User: The serine in the Asp-Ser-Ile motif stands out on this target, a bacterial acyl carrier protein. What would an antibody Fv need to bind around it?

Target: MEIEPKIRAYIAENLLFSDDGFTYSDEASFLQEGIVDSIGVMELVNFIEREFGLAVQDHELIPDNLDSVAQIAAYVRRKKAA

Starting Fv: VH: DVQLQESGPSLVKPSQTLSLTCSVTGDSINSRFWSWIRKFPGNRLEYMGYVIGGMYTLYNPSLKSRISITRDTSKNQYYLDLNSVTTEDTATYYCANLAEDYWGQGTLVTVSA VL: DIVLTQSPATLSVTPGNSVSLSCRASQSIGKKVHWYQQKSHESPRLLIKYASQLQSGIPSRFRGRGRGTRFRLSINSVETEDFGMYFCQQSRGNDDTFGGGTKLEIK

Computed backbone of the complex, before any changes:
């Protein structure tokens, strides 16, 4: 369970600036909740690449992979299994 | 170095579609995020929208019925289409990556009969 | 829509003096405000993101602060290269907007 806690911590600190941590469900939409924005979306992608040691391809930059903690975690697991 | 160049018509008639191209050149750019911003006479800026990876788009709600932002990866180009323009669309148009602070030089488009 | 109101519209200052520029949001945007400078005949340049994060290559005389609905950009000891337009931008969700700008000019 190393993946989801890292994603939650990054978002709480760098995109929410929250003293209370990540208070949304892992399924909450980043776009709908205003968690990720035009400034922060590529920072999030860069975090994923750096933290999990993988390359995010252009065709993988889609909401189904990036719009929630759960979706990112599933994406990371798929990339590491390949 | 990274260079951004807007291109397209400088004069468009009302009711037509304004189409602009942003050409991106440079050795090490890993920019997959591109946006369009315009500056009206009187120095007011408006964020128009963005594309990530060519498929993930988000538009300013005031424009979403008229705007399309697309990408051609084989040409490393990004496009703006704005339908049904009026004289109120006269502005300087910039392509930009706001997250990494890359901007084109801007191109003035005048909408006039 | 989230409206950003910048004040003053114009600010005249003698080089060496300090100024503070205001940006007010019509509803809470947390820290999702960013400050840009645009000099005559140039493209905008990002100074500060997320209210207070000074960008690389920007002089330390620039400082941003604020949270919620009230934000300020301070410039300590204004230099002649600082004159120009300053814009705030909010990025809460997909509802980005810019303020109307403050013109910083020589007194």
């Amino acid at each position: 369970m190393e993946i989801e806690p890292k994603i939650r911590a990054y978002i709480a600190e760098n995109l929410l600036f929250s003293d209370d941590g990540f208070t949304y469900s892992d399924e909450a939409s980043f776009l709908q909740e205003g968690i990720v924005d035009s400034i922060g979306v590529m920072e999030l992608v860069n975090f994923i690449e750096r933290e999990f040691g993988l390359a995010v391809q252009d065709h993988e930059l889609i909401p189904d992979n990036l719009d929630s903690v759960a979706q990112i975690a599933a994406y990371v697991r798929r990339k590491k299994a390949a | 170095d990274v260079q951004l160049q807007e291109s397209g018509p400088s004069l468009v008639k009302p009711s037509q579609t304004l189409s602009l191209t942003c050409s991106v050149t440079g050795d090490s750019i890993n920019s997959r995020f591109w946006s369009w911003i315009r500056k009206f006479p009187g120095n007011r800026l408006e964020y128009m929208g963005y594309v990530i990876g060519g498929m993930y788009t988000l538009y300013n709600p005031s424009l979403k019925s008229r705007i399309s932002i697309t990408r051609d990866t084989s040409k490393n180009q990004y496009y703006l289409d704005l339908n049904s323009v009026t004289t109120e669309d006269t502005a300087t148009y910039y392509c930009a990556n706001l997250a990494e602070d890359y901007w084109g030089q801007g191109t003035l488009v005048t909408v006039s009969a | 829509d989230i409206v950003l109101t910048q004040s003053p519209a114009t600010l005249s200052v003698t080089p060496g003096n300090s100024v503070s520029l205001s940006c007010r949001a019509s509803q809470s945007i947390g820290k999702k405000v960013h400050w840009y400078q645009q000099k005559s005949h140039e493209s905008p340049r990002l100074l500060i993101k997320y209210a207070s994060q000074l960008q690389s290559g920007i002089p330390s005389r620039f400082r941003g602060r604020g949270r919620g609905t009230r934000f300020r950009l301070s410039i300590n000891s204004v230099e002649t290269e600082d004159f120009g337009m300053y814009f705030c931008q909010q990025s809460r969700g997909n509802d980005d907007t810019f303020g109307g700008g403050t013109k910083l000019e020589i007194k």

Expert: Substitutions can suggest an answer, though every structure and outcome here is a model's prediction, plausible but unmeasured. Numbering is sequential along each chain, not by an antibody scheme.

User: Would the Fv bind better or worse after heavy-chain I52->N and L98->F?

Expert: Worse, the model predicts. In CDR-H2, I52 rests against target V41 and L61, while L98 in CDR-H3 grazes target I39. The variant cannot be placed reliably, but a polar asparagine may suit that greasy patch poorly. The starting design remains the running best.

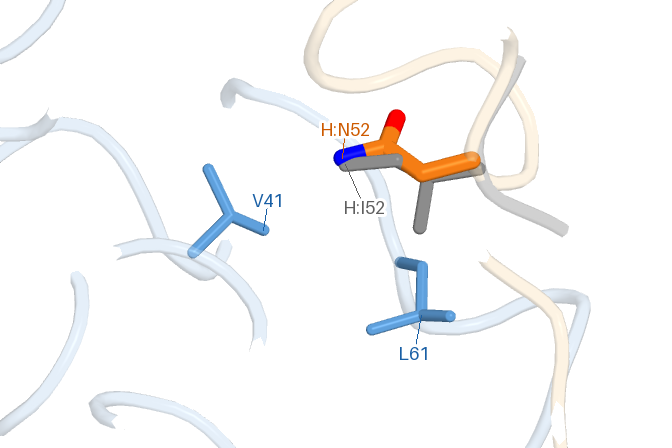
Heavy-chain I52->N near target V41 and L61, with the old side chain gray, the new one orange and target residues blue. Here and below, any dashes link polar atoms that lie close in one sampled model; the text counts only contacts that most of the models share.

User: Up, down, or flat: binding after heavy-chain G53->S and light-chain Y50->E?

Expert: Far down, by prediction, so neither stays. G53 only brushes the target, but Y50 in CDR-L2 contacts target F17 and I39 and hydrogen-bonds to D37 and the G40 backbone. The new pose is uncertain, though glutamate would plausibly forfeit the ring's packing and repel target D37.

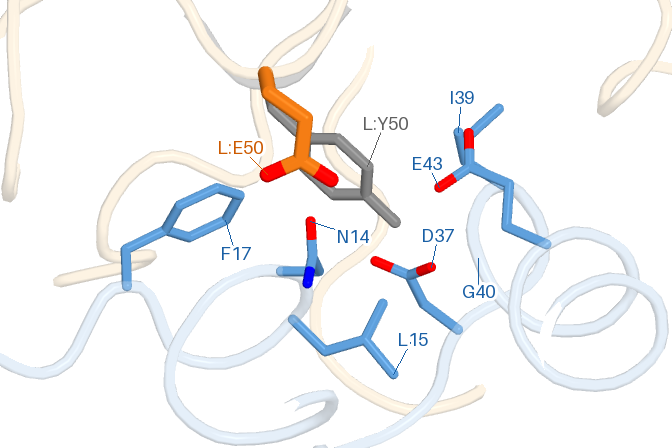
Light-chain Y50->E, laid onto the earlier pose, near target F17, D37, I39 and G40.

User: Is a variant with heavy-chain Y56->F and light-chain G30->N expected to keep, gain or lose binding?

Expert: Likely to gain, and it becomes the running best. Without its hydroxyl, the CDR-H2 ring meets target L31 as well as P63. In CDR-L1, asparagine hydrogen-bonds to the target L16 backbone, where glycine had no lasting contact. Either could help.

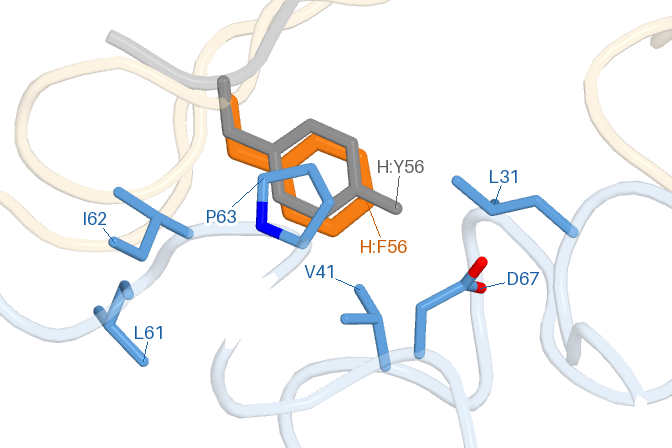
Heavy-chain Y56->F near target L31 and P63.

User: Do heavy-chain S31->G and G54->P improve complementarity?

Expert: No, predicted binding worsens, and both are dropped. Glycine still hydrogen-bonds to target D58, through its backbone, and proline reaches target H59. However, heavy-chain R32 loses its hold on target E49, V56 and L61, perhaps because altered backbone flexibility shifts the loops.

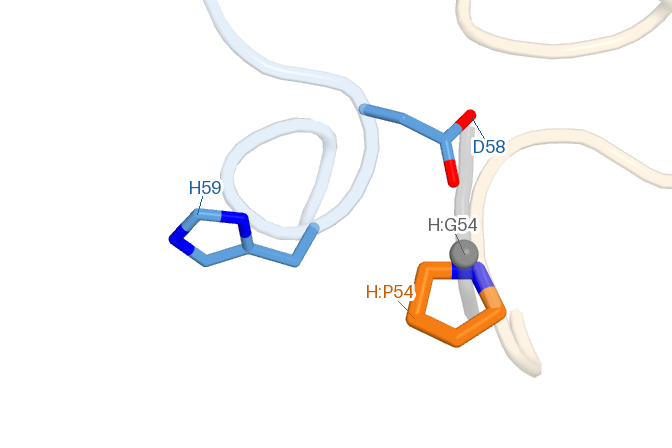
Heavy-chain G54->P beside target D58 and H59.

User: Briefly: heavy-chain N30->A with L98->I, and binding?

Expert: The pair improves it in the model and is carried forward. Alanine in CDR-H1 settles against target D58, which asparagine did not hold, and the heavy-chain S31 backbone bonds to D58 too. That closer fit may outweigh position 98 leaving target I39 and heavy-chain R32 losing its salt bridge to target E49.

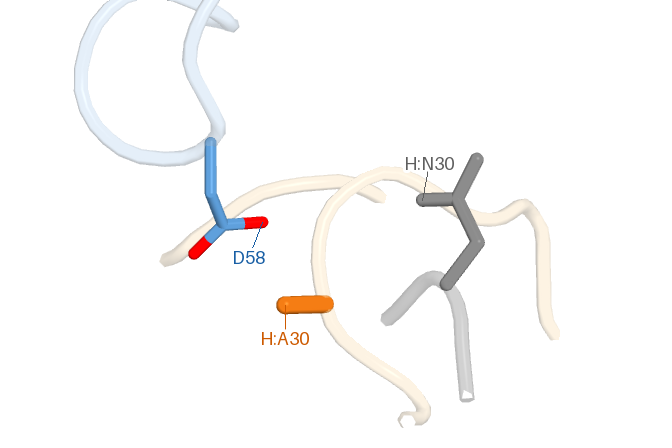
Heavy-chain N30->A beside target D58, with the old binder laid onto the new pose.

User: Better or worse after light-chain K31->F and S91->Y?

Expert: Much worse, the prediction says, so both are discarded. K31 lies against target F17, and S91 in CDR-L3 hydrogen-bonds to target D37. No dependable pose emerges, so crowding by the tyrosine is only a guess.

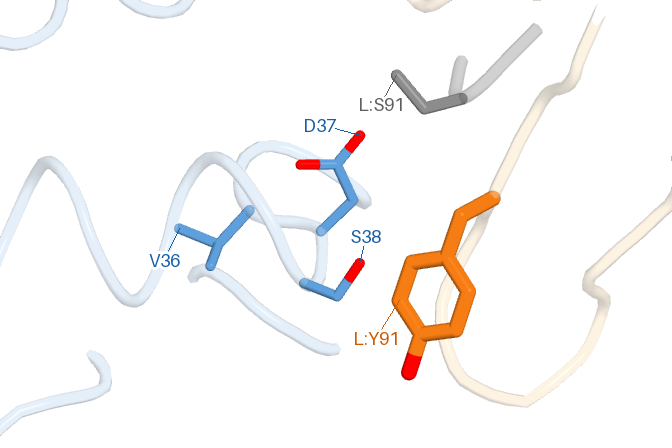
Light-chain S91->Y near target V36, D37 and S38.

User: Up, down, or flat after heavy-chain F33->Y and light-chain S91->P?

Expert: Down, as modelled, and the running best stands. The CDR-H1 ring keeps target S38 and M42 but loses V41. Proline still touches target D37 but cannot donate serine's hydrogen bond, and light-chain K32 loses its salt bridge there. Either substitution could be responsible.

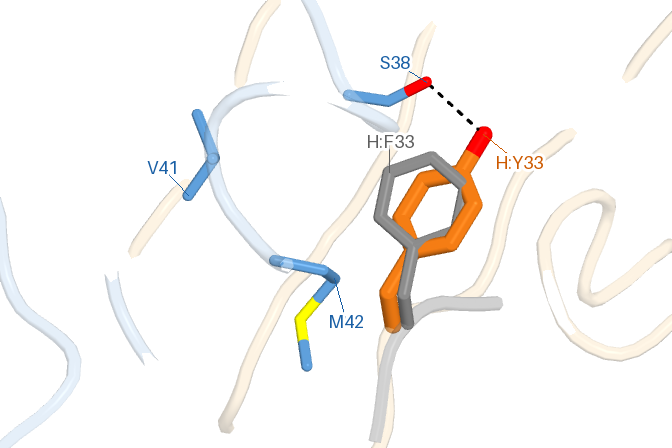
Heavy-chain F33->Y near target S38, V41 and M42.

User: Should I expect heavy-chain F56->W with light-chain N30->K to keep, gain or lose binding?

Expert: Likely to keep it, so the running best is unchanged. Phenylalanine by now nestles among target L31, V41, L61, I62, P63 and L66, and tryptophan meets the same residues, suggesting either ring fits. Lysine gives up the bond to the target L16 backbone at no evident net cost.

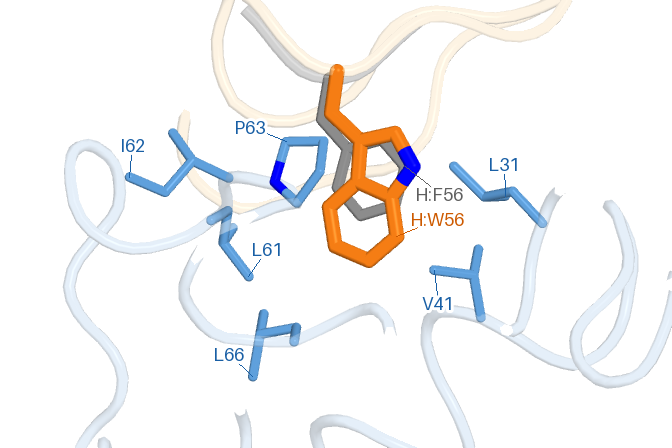
Heavy-chain F56->W among target L31, V41, L61, I62, P63 and L66.

User: Do light-chain K32->R and H34->F improve the fit?

Expert: No, computed binding worsens, and the pair is set aside. Arginine preserves lysine's bonds to target G34, I35 and D37 and adds contact with F17, while phenylalanine touches target I39 as histidine does. These local contacts don't explain the decline, though heavy-chain F33 and F56 lose target V41 and L61, respectively.

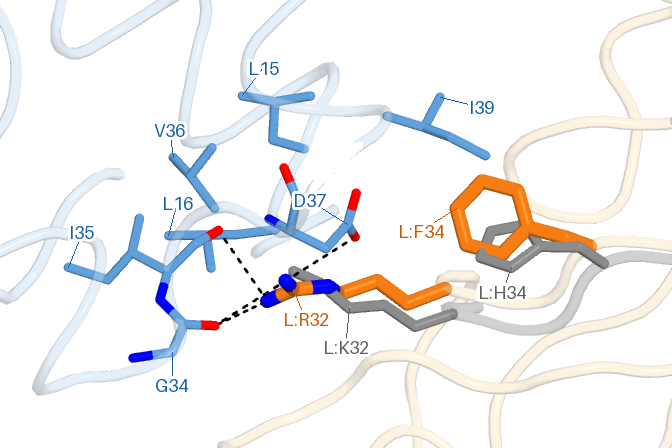
Light-chain K32->R and H34->F near target G34, I35, D37 and I39.

User: Briefly: heavy-chain F56->L with light-chain S91->P, and binding?

Expert: They severely impair predicted binding and are not kept. Leucine reaches only L31 and P63 in the target's hydrophobic patch, and proline again removes the hydrogen bond to target D37. A poorly filled patch probably contributes.

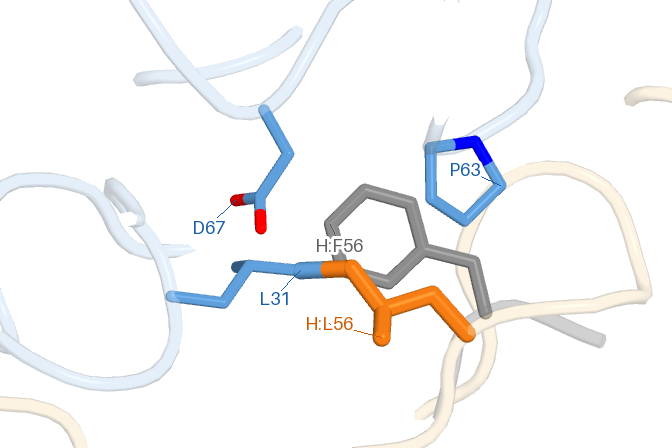
Heavy-chain F56->L near target L31 and P63, with the old binder laid onto the new pose.

User: Would binding be better or worse after heavy-chain A30->Y and G53->M?

Expert: Far worse in the model, so neither is adopted. Tyrosine adds target H59 to alanine's D58 contact, and methionine presses on target L61, which glycine only skims. Yet the heavy-chain S31 backbone loses target D58, and heavy-chain F56 loses target L61. The added bulk may push neighbours away.

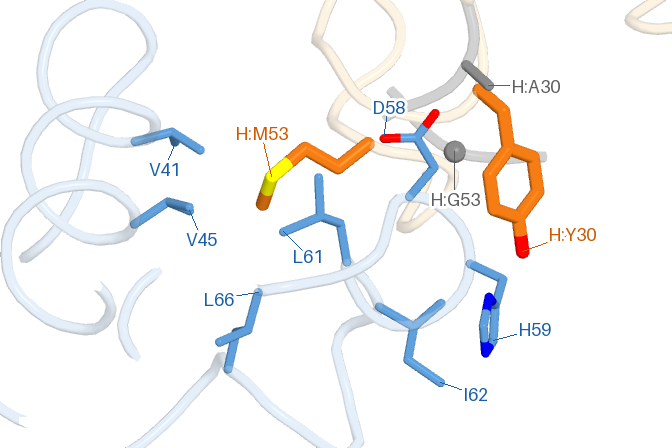
Heavy-chain A30->Y and G53->M near target D58, H59 and L61, with the old binder laid onto the new pose.

User: Up, down, or flat with heavy-chain S31->Y and F56->S?

Expert: Down, by prediction, leaving the running best in place. Tyrosine keeps a backbone bond to target D58 and adds contact with V56 and Q57. Serine at 56, however, scarcely reaches the patch phenylalanine fills, which likely outweighs those additions.

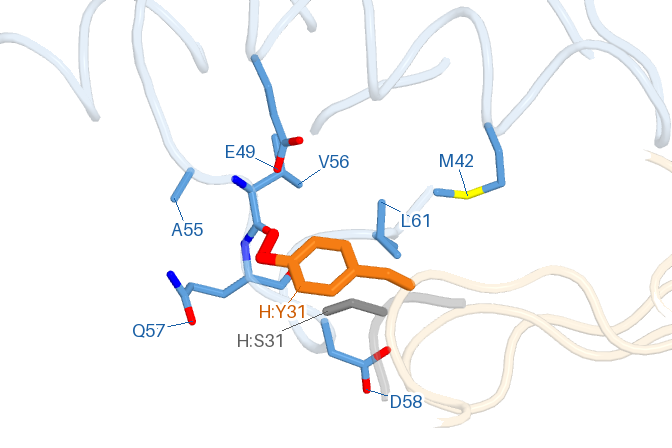
Heavy-chain S31->Y near target V56, Q57 and D58.

User: Is heavy-chain F33->V with light-chain K32->R expected to keep, gain or lose binding?

Expert: Likely to gain, and both join the running best. Valine holds target V41 and M42 while releasing S38. Arginine retains lysine's bonds and adds one to the target L15 backbone, as its branched hydrogen-bonding tip allows. Since it also appears in a losing round, its partner substitution seems to matter.

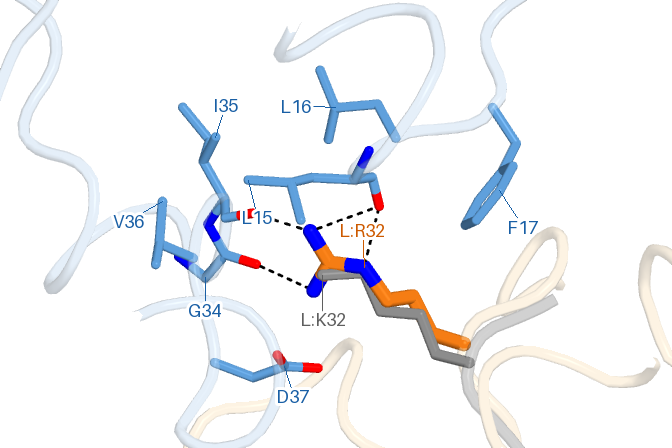
Light-chain K32->R near target L15, G34, I35 and D37.

User: Does light-chain S91->A alone improve complementarity?

Expert: Yes, predicted binding improves, and alanine is carried forward. The contacts don't readily explain it: serine's hydrogen bond to target D37 goes, as does the light-chain R32 salt bridge there. Meanwhile heavy-chain V33, Y50 and F56 gain target S38, D37 and V41, respectively, so a smaller residue may let the heavy chain sit closer.

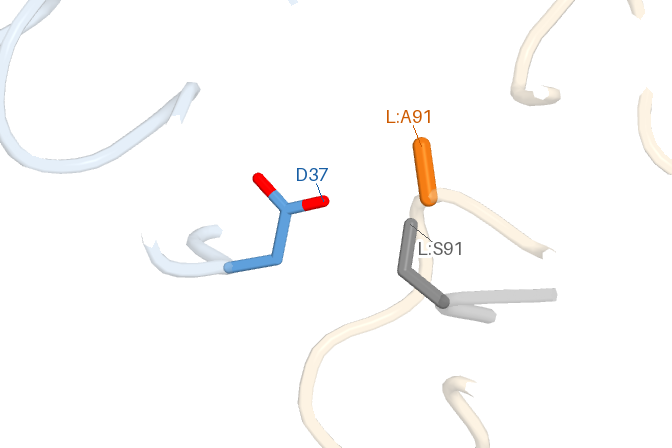
Light-chain S91->A beside target D37.

User: Briefly: heavy-chain I52->L with A99->E, and binding?

Expert: No real effect is predicted, and neither is retained. Leucine keeps target L61 and adds V41. Glutamate in CDR-H3 meets target I39 more fully than alanine but brings negative charge near target E43, so gains and penalties may cancel.

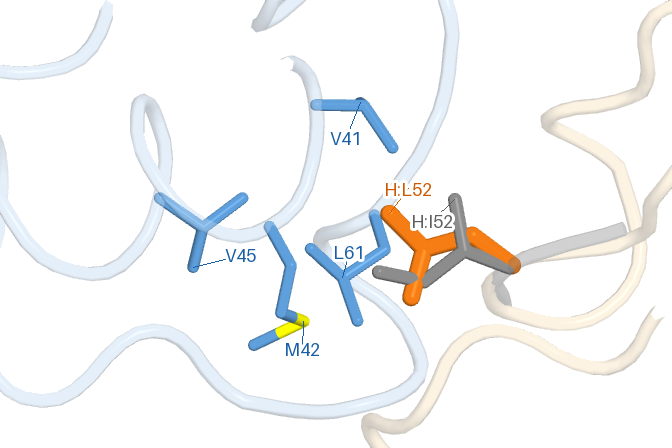
Heavy-chain I52->L near target V41 and L61.

User: Better or worse after heavy-chain S31->G and light-chain Q53->R?

Expert: Neither, it is expected to be similar, so the running best holds. Glycine preserves the backbone bond to target D58, which needs no side chain. Glutamine in CDR-L2 just grazes target F17, whereas arginine forms a salt bridge with target E43, perhaps too exposed to add much.

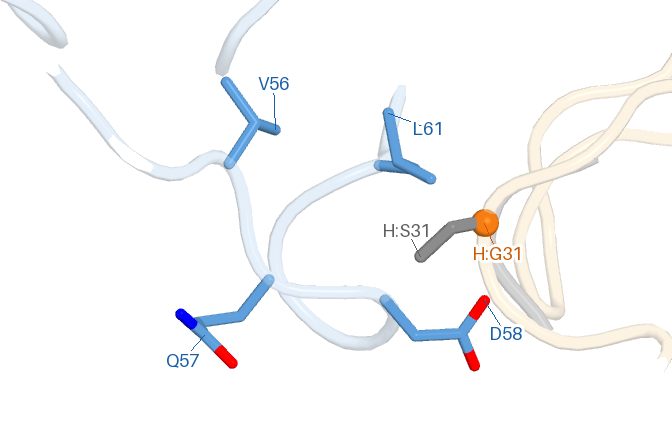
Heavy-chain S31->G near target Q57 and D58.

User: Up, down, or flat after heavy-chain S35->R and light-chain H34->F?

Expert: Sharply down in the model, and both are rejected. Arginine hydrogen-bonds to target S38, which serine hardly reaches, but phenylalanine cannot make histidine's current bond to target D37. Heavy-chain contacts with target V41 and L61 are also lost, suggesting that the long arginine wedges the surfaces apart.

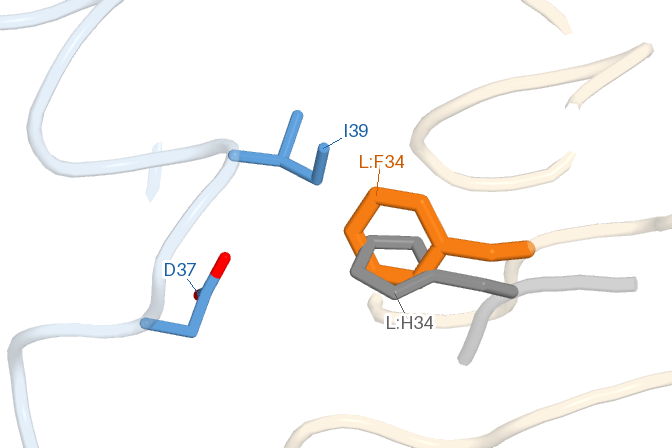
Light-chain H34->F beside target D37 and I39.

User: Which design comes out best overall?

Expert: The one with heavy-chain N30->A, F33->V, Y56->F and L98->I, and light-chain G30->N, K32->R and S91->A. It is predicted to bind far better than the start, with a confidently modelled interface.

Its sequence: VH: DVQLQESGPSLVKPSQTLSLTCSVTGDSIASRVWSWIRKFPGNRLEYMGYVIGGMFTLYNPSLKSRISITRDTSKNQYYLDLNSVTTEDTATYYCANIAEDYWGQGTLVTVSA VL: DIVLTQSPATLSVTPGNSVSLSCRASQSINKRVHWYQQKSHESPRLLIKYASQLQSGIPSRFRGRGRGTRFRLSINSVETEDFGMYFCQQARGNDDTFGGGTKLEIK

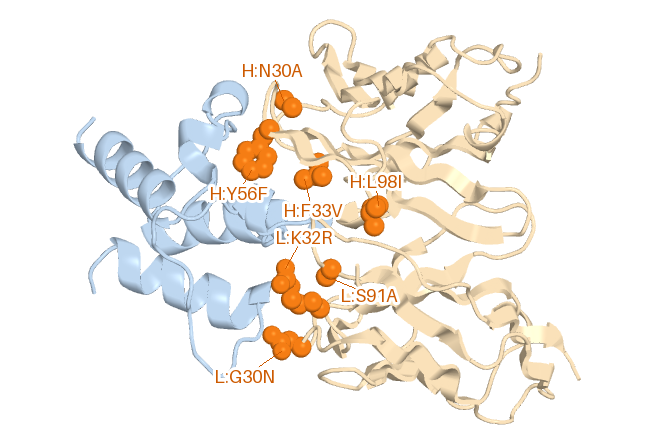
The final complex, with the target pale blue, the binder pale orange and side chains that differ from the start as orange spheres.

User: What does this target want from a binder?

Expert: The predictions favor a nonpolar aromatic at heavy-chain 56 for the patch around target L31, L61 and P63, supported by aliphatic residues at heavy-chain 33 and 52. Heavy-chain Y50 covers target D37 and S38, while heavy-chain A30, R71 and the S31 backbone hold target D58.

On the light chain, they favor hydrogen-bond donors, with N30 and R32 addressing the target backbone from L15 to F17, and H34 addressing target D37. Light-chain Y50 supplies a ring against target F17 and I39, and light-chain K49 and R67 supply positive charge for target E43 and D19. Small alanine is preferred at light-chain 91, the only substitution tested alone.

With less certainty, because these come in pairs, the predictions disfavor enlarging heavy-chain G53 or S35, small polar residues at heavy-chain 52 or 56, tyrosine or proline at light-chain 91, phenylalanine at light-chain 34, and an acid facing target D37.